# Nanobody substitutions against a DUF1987 domain-containing protein

Our target was a DUF1987 domain-containing protein from Bacteroidota: MNSLIIAETLETPEINFNSDAGILKITGRAYSSDITVFYKNLSAWLDEYINDPKDTTVELNLDYYNSVFHKLLFNFLKKCKSVLEKDKKLVIKWYYNDGDEDSIDASINYAKSLDYPIEKIELE

We started from this nanobody, numbered sequentially along its chain: QVQLQESGGGLVQAGGSLRLSCAASGSTSRIRIMGWYRQAPGKEREQVAGITRRGLTSYADSVKGRFTISRDNDTVYLQMNSLKPEDTAVYYCAALDFPSGVFGDIITYWGQGTQVTVSS

Computed backbone of the complex, before any changes:
């Protein structure tokens, strides 16, 4: 299957989903009023990917996102867990800036809600 | 708080050029996007151009290819070329504060506005 590459905008994140490497990157901001329409591209790609996945790493480097994307991201990560049912590894990495307690708290809340660990990585 | 100082507006003939500038001062560490909006009489304020701290740009369709936004630290510039009478408006500098955390409102700081008038 093909990789999914979407350029970053002011209101929507950069997407770089590499199916061959199993590395799924989301970087930037997600606060567009049309973020649900944007997410359909991610959801469609993921639905195909999880049918025959690789060992998977999800890398999240988010500046800001609205409450709609918060729910969409939870659903995305929950679906990523299905790779475990295919005997593949799943690692979720959350990147944050030093001193950003709200971002750290968000990662902890996602891990609790997903019942799955999220590795927190400080940006330099 | 953030204060914005605009300059560069004026009267110009159609086909001419103007360069707007806007300097942000105060608590600017969380300003991640700066940009320009405009409002013509009787119309709603509309986005013209925006730029992130890293230099990612966005433009309204009506100005693509004619306007260029650029940023030097906390100062943003709008180079306006091939001006048309339809570009006549008050131009407002905007600075968007993105609060840290999962859920937050965007806080927008506005300049006082500068008049751009394009005569035929």
């Amino acid at each position: 299957m093909n990789s999914l590459i979407i350029a970053e905008t002011l209101e929507t994140p950069e997407i770089n989903f590499n199916s061959d490497a199993g590395i799924l990157k989301i970087t930037g901001r997600a606060y567009s009023s049309d973020i649900t329409v944007f997410y359909k591209n991610l959801s469609a790609w993921l639905d195909e990917y999880i049918n025959d996945p690789k060992d998977t790493t999800v890398e999240l480097n988010l500046d800001y996102y609205n409450s709609v994307f918060h729910k969409l991201l939870f659903n995305f990560l929950k679906k990523c867990k299905s790779v475990l049912e295919k005997d593949k590894k799943l690692v979720i990495k959350w990147y944050y800036n030093d001193g950003d307690e709200d971002s750290i708290d968000a990662s902890i809340n996602y891990a609790k809600s997903l019942d799955y660990p999220i590795e927190k990585i400080e940006l330099e | 708080q953030v204060q914005l100082q605009e300059s560069g507006g004026g009267l110009v003939q159609a086909g001419g050029s103007l360069r707007l500038s806007c300097a942000a001062s105060g608590s600017t560490s969380r300003i991640r996007i700066m940009g320009w909006y405009r409002q013509a009489p009787g119309k709603e304020r509309e986005q013209v151009a925006g730029i992130t701290r890293r230099g990612l740009t966005s433009y309204a369709d009506s100005v693509k290819g004619r306007f260029t936004i650029s940023r030097d630290n906390d100062t943003v510039y709008l180079q306006m070329n091939s001006l048309k009478p339809e570009d006549t408006a008050v131009y407002y500098c905007a600075a968007l504060d993105f609060p840290s955390g999962v859920f937050g409102d965007i806080i927008t700081y506005w300049g006082q506005g500068t008049q751009v008038t394009v005569s035929s």

Every structure and effect described here came from computation, and none was checked by experiment.

## Ile51Phe and Phe103Met

We began with Ile51Phe in the nanobody's CDR2 and Phe103Met in CDR3, a pair predicted to impair binding. Ile51 had only grazed the target's Leu10, while Phe103 had rested against target Ser67 and His70. The variant could not be placed reliably on the target, so we had no new contacts to explain the result. The starting design remained the running best.

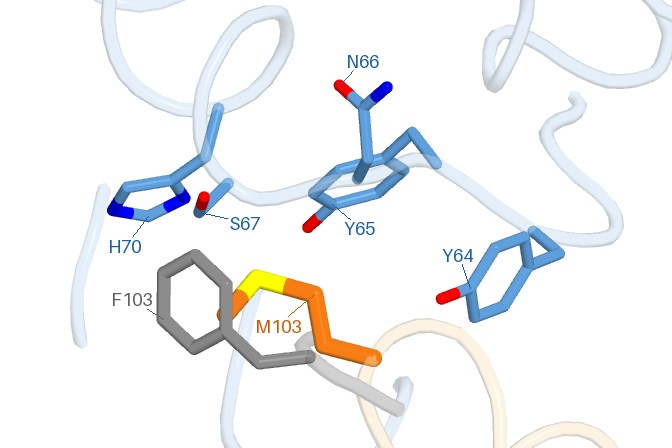
Phe103Met is shown near target Tyr65, Ser67 and His70, with the old side chain gray, the new one orange and target residues blue. These views use one predicted model apiece and draw its polar contacts as dashes; the discussion ignores those that don't recur across predictions.

## Ile33Val and Gly50Lys

Ile33Val in CDR1, together with Gly50Lys in CDR2, was also predicted to impair binding. Ile33 had packed against the target's Leu10, which Gly50 only brushed. No dependable pose emerged. Valine may have offered too little hydrophobic surface, or a long, charged lysine may have fitted poorly beside that leucine. We kept neither.

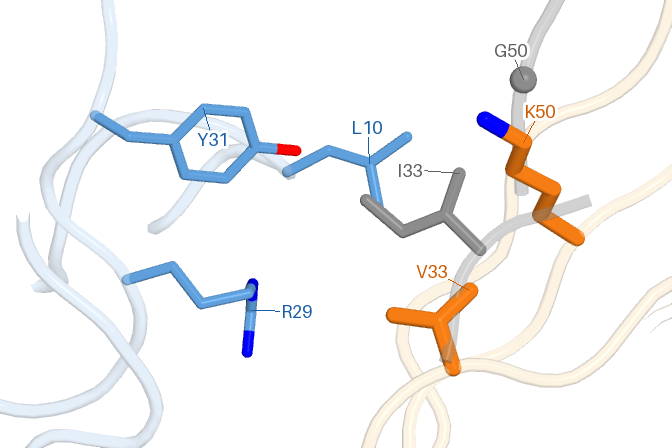
Ile33Val and Gly50Lys appear with target Leu10, Arg29 and Tyr31.

## Ile33Tyr and Ile106Gly

The next round combined Ile33Tyr with Ile106Gly in CDR3, and these were predicted to improve binding. Tyrosine kept the packing against the target's Leu10. Ile106 had leaned on target Tyr31 and Tyr64, whereas the glycine hydrogen-bonded to Tyr31 through its backbone.

The pose also shifted, and three unchanged nanobody arginines gained partners on the target. Arg30 formed a salt bridge with Asp102, Arg32 formed one with Asp100, and Arg54 hydrogen-bonded to Asn61. The benefit may have come from this repositioning, though we could not assign it to either substitution alone. Both entered the running best.

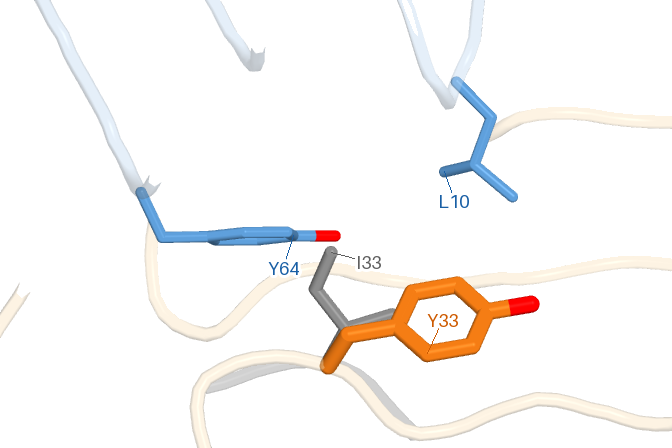
Ile33Tyr is shown beside target Leu10 and Tyr64, with the old binder laid onto the new pose.

## Phe98His and Phe103Val

Two CDR3 substitutions, Phe98His and Phe103Val, were predicted to impair binding severely. In the running best, Phe98 lay against the target's Tyr31 and Tyr64, and Phe103 against its Tyr65 and His70. The variant had no trustworthy pose. A more polar histidine and a short valine plausibly covered these aromatic residues less well, and we left both behind.

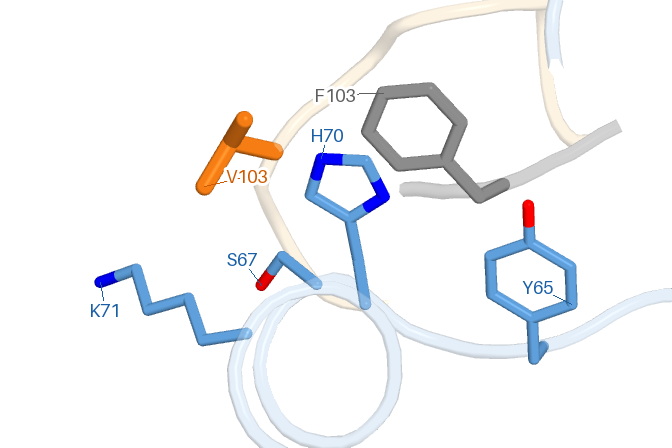
Phe103Val is drawn near target Tyr65, Ser67 and His70, with the variant laid onto the earlier pose.

## Arg54Phe and Ser58Arg

In CDR2, Arg54Phe with Ser58Arg was predicted to impair binding greatly. Arg54 had hydrogen-bonded to the target's Asn61 and Leu62 backbone, and had both packed against Asp63 and formed a salt bridge with it. A phenyl ring can supply neither the hydrogen bonds nor the charge. Ser58, meanwhile, had sat against target Leu10, perhaps an awkward neighbor for arginine. With the variant's placement unresolved, either explanation remained possible, and the running best stood.

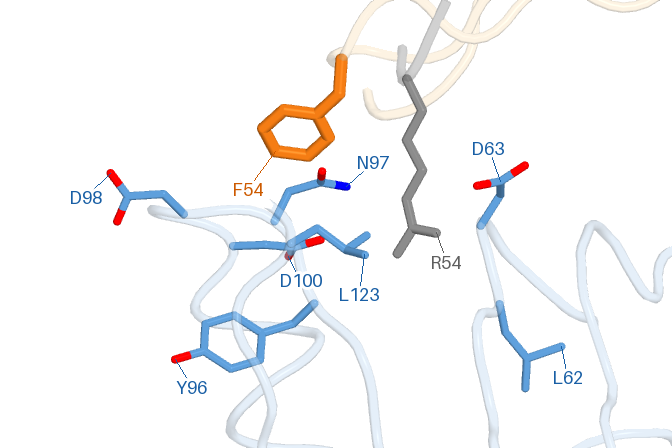
Arg54Phe is shown among target Leu62, Asp63 and Asn97.

## Phe103Tyr and Gly104Asn

Back in CDR3, we tried Phe103Tyr and Gly104Asn, which were predicted to impair binding sharply. Phe103 had packed on the target's Tyr65 and His70, and Gly104 had shared a backbone-to-backbone hydrogen bond with Tyr65. No convincing complex was found. Glycine permits close approaches and unusual backbone angles, so adding a side chain may have disturbed the loop, although the tyrosine's hydroxyl could also have mattered. Both were dropped.

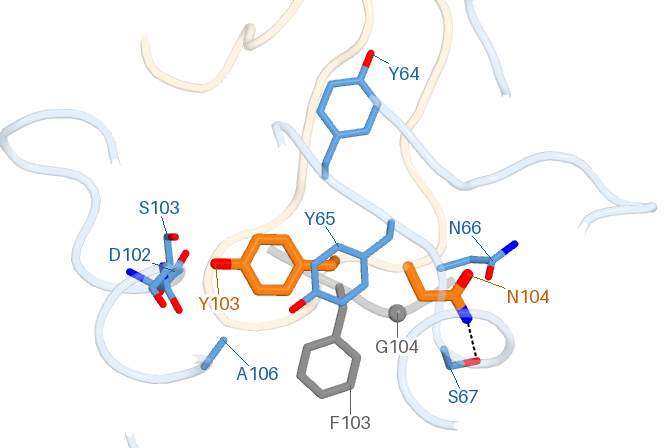
Phe103Tyr and Gly104Asn appear alongside target Tyr64, Tyr65, Asn66 and Ser67.

## Arg54Pro and Leu96Tyr

Pairing Arg54Pro with Leu96Tyr in CDR3 was predicted to impair binding substantially. Proline could not reproduce the arginine's polar contacts with target Asn61, Leu62 and Asp63, and it restricts the backbone. Leu96 had nestled against target Tyr31 and Tyr64, where a larger ring may not have fitted. The pose was too uncertain to tell us more, and we kept the running best.

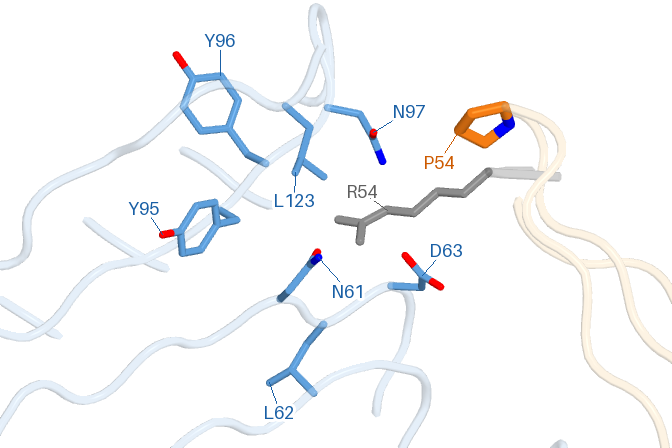
Arg54Pro is drawn with target Asn61, Leu62 and Asp63.

## Phe98Ile and Gly104Ile

This round introduced Phe98Ile and Gly104Ile, and the pair was predicted to impair binding markedly. The first removed the ring that had met the target's Tyr31 and Tyr64. The second put a branched side chain where the loop's backbone had bonded to target Tyr65. No reliable pose resulted, and neither was kept. As with histidine at 98 and asparagine at 104, losing the phenylalanine or the glycine seemed a plausible cause.

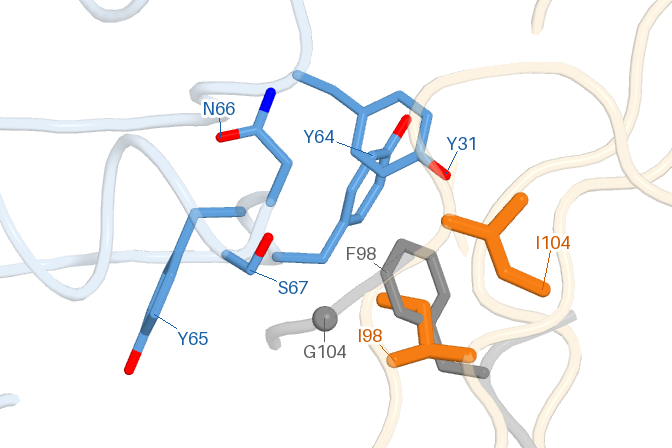
Phe98Ile and Gly104Ile are shown near target Tyr31, Tyr64 and Tyr65, with the variant laid onto the earlier pose.

## Leu56Asp and Phe103Leu

Leu56Asp in CDR2, together with Phe103Leu, was predicted to improve binding greatly. Leu56 had packed against the target's Glu8 and Arg29. Aspartate kept the packing on Arg29 and added a salt bridge to it, despite lying near the like charges of target Glu8 and Asp63.

Leu103 still packed on target Tyr65, but traded His70 for the target's Ser103 and made a backbone-to-backbone hydrogen bond with Tyr65. The nanobody's Val102 and Gly104 both lost their backbone bonds to Tyr65, and Val102 lost its contact with target Ser103. The loop had apparently reseated itself. The new salt bridge, the reseating or both could explain the gain, and we carried the two substitutions into the running best.

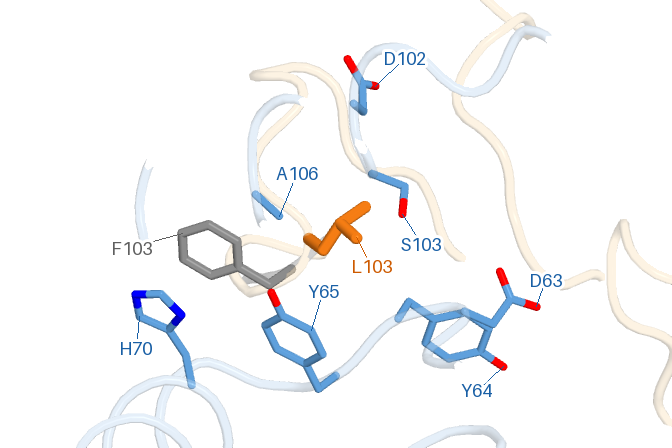
Phe103Leu is shown with target Tyr65, His70 and Ser103.

## Arg54Lys and Gly101Asn

Next came Arg54Lys, with Gly101Asn in CDR3, and they were predicted to impair binding considerably. Arg54 now hydrogen-bonded to the target's Asn61 and packed on Asp63, while Gly101 made only glancing contact with target Asp102. The variant found no well-defined placement and was discarded. Lysine keeps the charge but lacks arginine's flat, hydrogen-bonding guanidinium group, which may have mattered, as may the loss of glycine's flexibility.

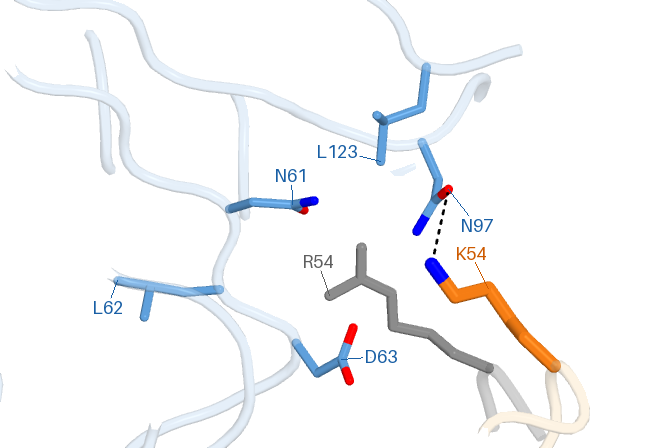
Arg54Lys appears beside target Asn61, Leu62 and Asp63.

## Arg54Phe and Leu96Trp

We returned to Arg54Phe, this time with Leu96Trp, a combination predicted to impair binding strongly. Phenylalanine could not hydrogen-bond to the target's Asn61 as arginine had. Tryptophan, like tyrosine before it, may have been too large for the leucine's place against target Tyr31 and Tyr64. There was no credible pose to check this against, and the running best was unchanged.

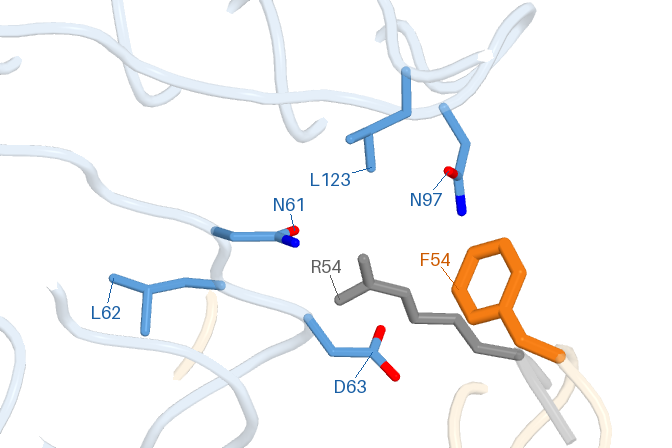
Arg54Phe is drawn near target Asn61 and Asp63, with the variant laid onto the earlier pose.

## Arg32Gln and Leu103Ile

Arg32Gln in CDR1 and Leu103Ile were together predicted to impair binding severely. Arg32 had formed salt bridges with the target's Asp63 and Asp100, hydrogen-bonded to the Asp63 backbone and packed on Tyr64. Neutral glutamine cannot make those salt bridges. Isoleucine branches closer to the backbone than leucine, which might have upset the fit against target Tyr65 and Ser103. The complex could not be modelled with confidence, and we retained neither.

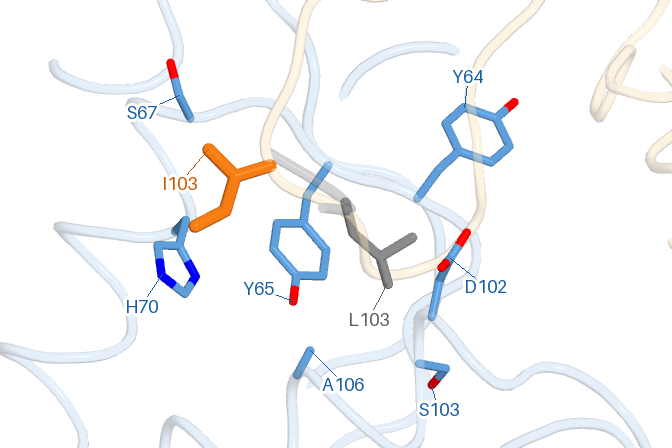
Leu103Ile is shown among target Tyr65, His70 and Ser103.

## Arg32Tyr and Tyr33Val

The neighboring substitutions Arg32Tyr and Tyr33Val were predicted to impair binding by a wide margin. The first removed the charge facing the target's Asp63 and Asp100. The second shrank a side chain that now touched both target Leu10 and Tyr64. Although no firm pose was available, valine again seemed likely to be too small here. The running best stayed.

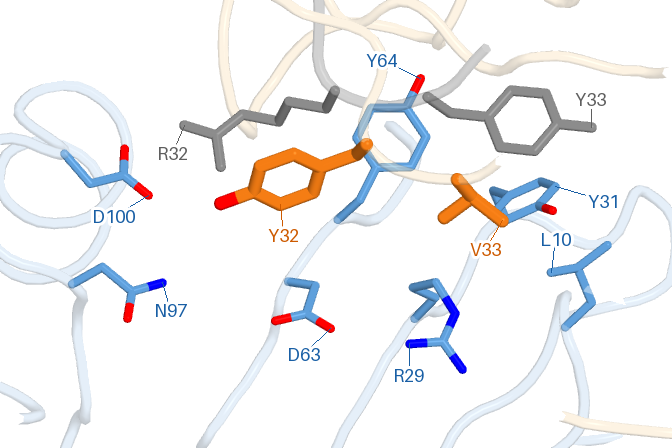
Arg32Tyr and Tyr33Val appear with target Leu10, Asp63, Tyr64 and Asp100.

## Arg32Gly and Gly106Phe

With Arg32Gly and Gly106Phe, the substitutions were predicted to impair binding heavily. Glycine removed the whole side chain that had bridged the target's two aspartates and lain against Tyr64. Gly106 by now scarcely met target Tyr31, but a ring there may have crowded the loop. The variant's position on the target was uncertain, and we set it aside.

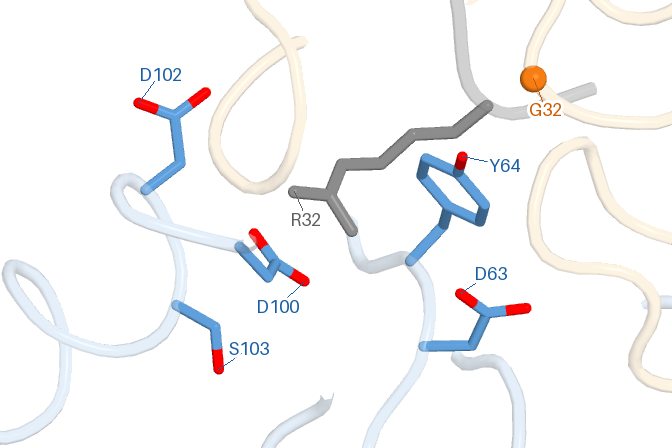
Arg32Gly is drawn beside target Asp63, Tyr64 and Asp100.

## Thr52Glu and Arg54Leu

In CDR2, Thr52Glu and Arg54Leu were predicted to impair binding greatly. Thr52 had packed against the target's Arg29, and glutamate might in principle have paired with that charge, but no reliable pose appeared. Leucine could not replace the hydrogen bond from Arg54 to target Asn61, a loss that may have masked any benefit. Neither was carried forward.

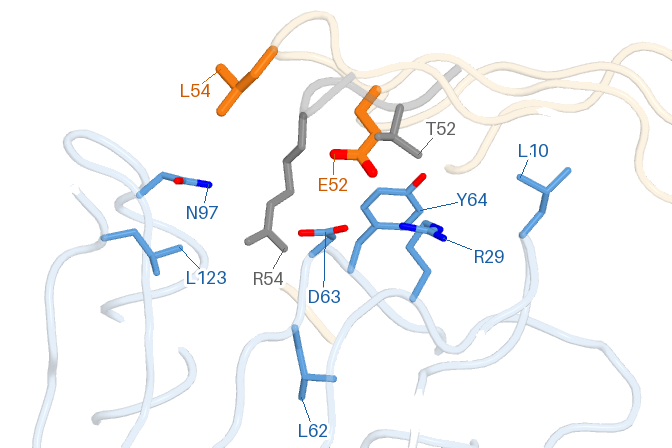
Thr52Glu and Arg54Leu are shown with target Arg29, Leu62 and Asp63.

## The overall best design

The best design carried Ile33Tyr, Leu56Asp, Phe103Leu and Ile106Gly. It had a confidently modelled interface and was predicted to improve binding greatly over the start.

Its sequence was: QVQLQESGGGLVQAGGSLRLSCAASGSTSRIRYMGWYRQAPGKEREQVAGITRRGDTSYADSVKGRFTISRDNDTVYLQMNSLKPEDTAVYYCAALDFPSGVLGDGITYWGQGTQVTVSS

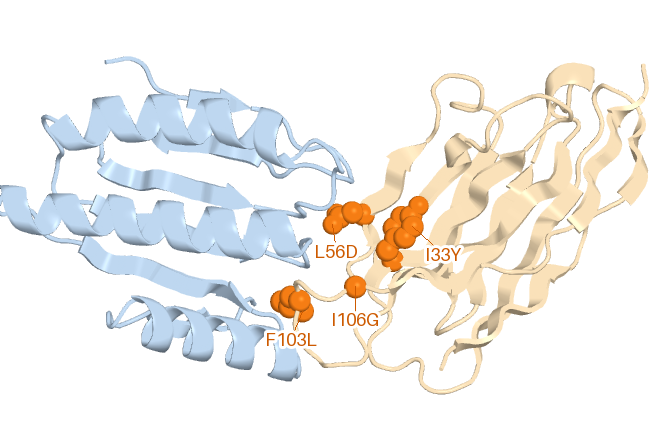
The whole final complex shows the target in pale blue, the binder in pale orange and the side chains that differ from the start as orange spheres.

## What the predictions favored

Because substitutions always came in pairs, our lessons about single positions remained inferences.

The predictions favored arginines facing the target's acidic patch. Nanobody Arg30 paired with target Asp102, Arg32 with Asp63 and Asp100, and Arg53 with Asp100, while Arg54 engaged Asn61 and Asp63. Every variant that replaced Arg32 or Arg54 fared far worse, even with lysine at 54. Opposite the target's Arg29, the favored arrangement was aspartate at 56 beside Thr52.

The target's Leu10, Tyr31 and Tyr64 called for well-fitted packing, supplied by the nanobody's Tyr33, Ser58, Leu96 and Phe98. In CDR3, Leu103 and Gly104 made backbone hydrogen bonds to target Tyr65 and Ser67, respectively. Position 103 seemed sensitive to shape, since variants with methionine, valine, tyrosine or isoleucine there all lost ground.

The predictions therefore favored keeping those arginines, the aromatic rings at 33 and 98, and the leucines at 96 and 103. They argued against valine at 33, large rings at 96, and adding side chains to the glycines at 101, 104 and 106.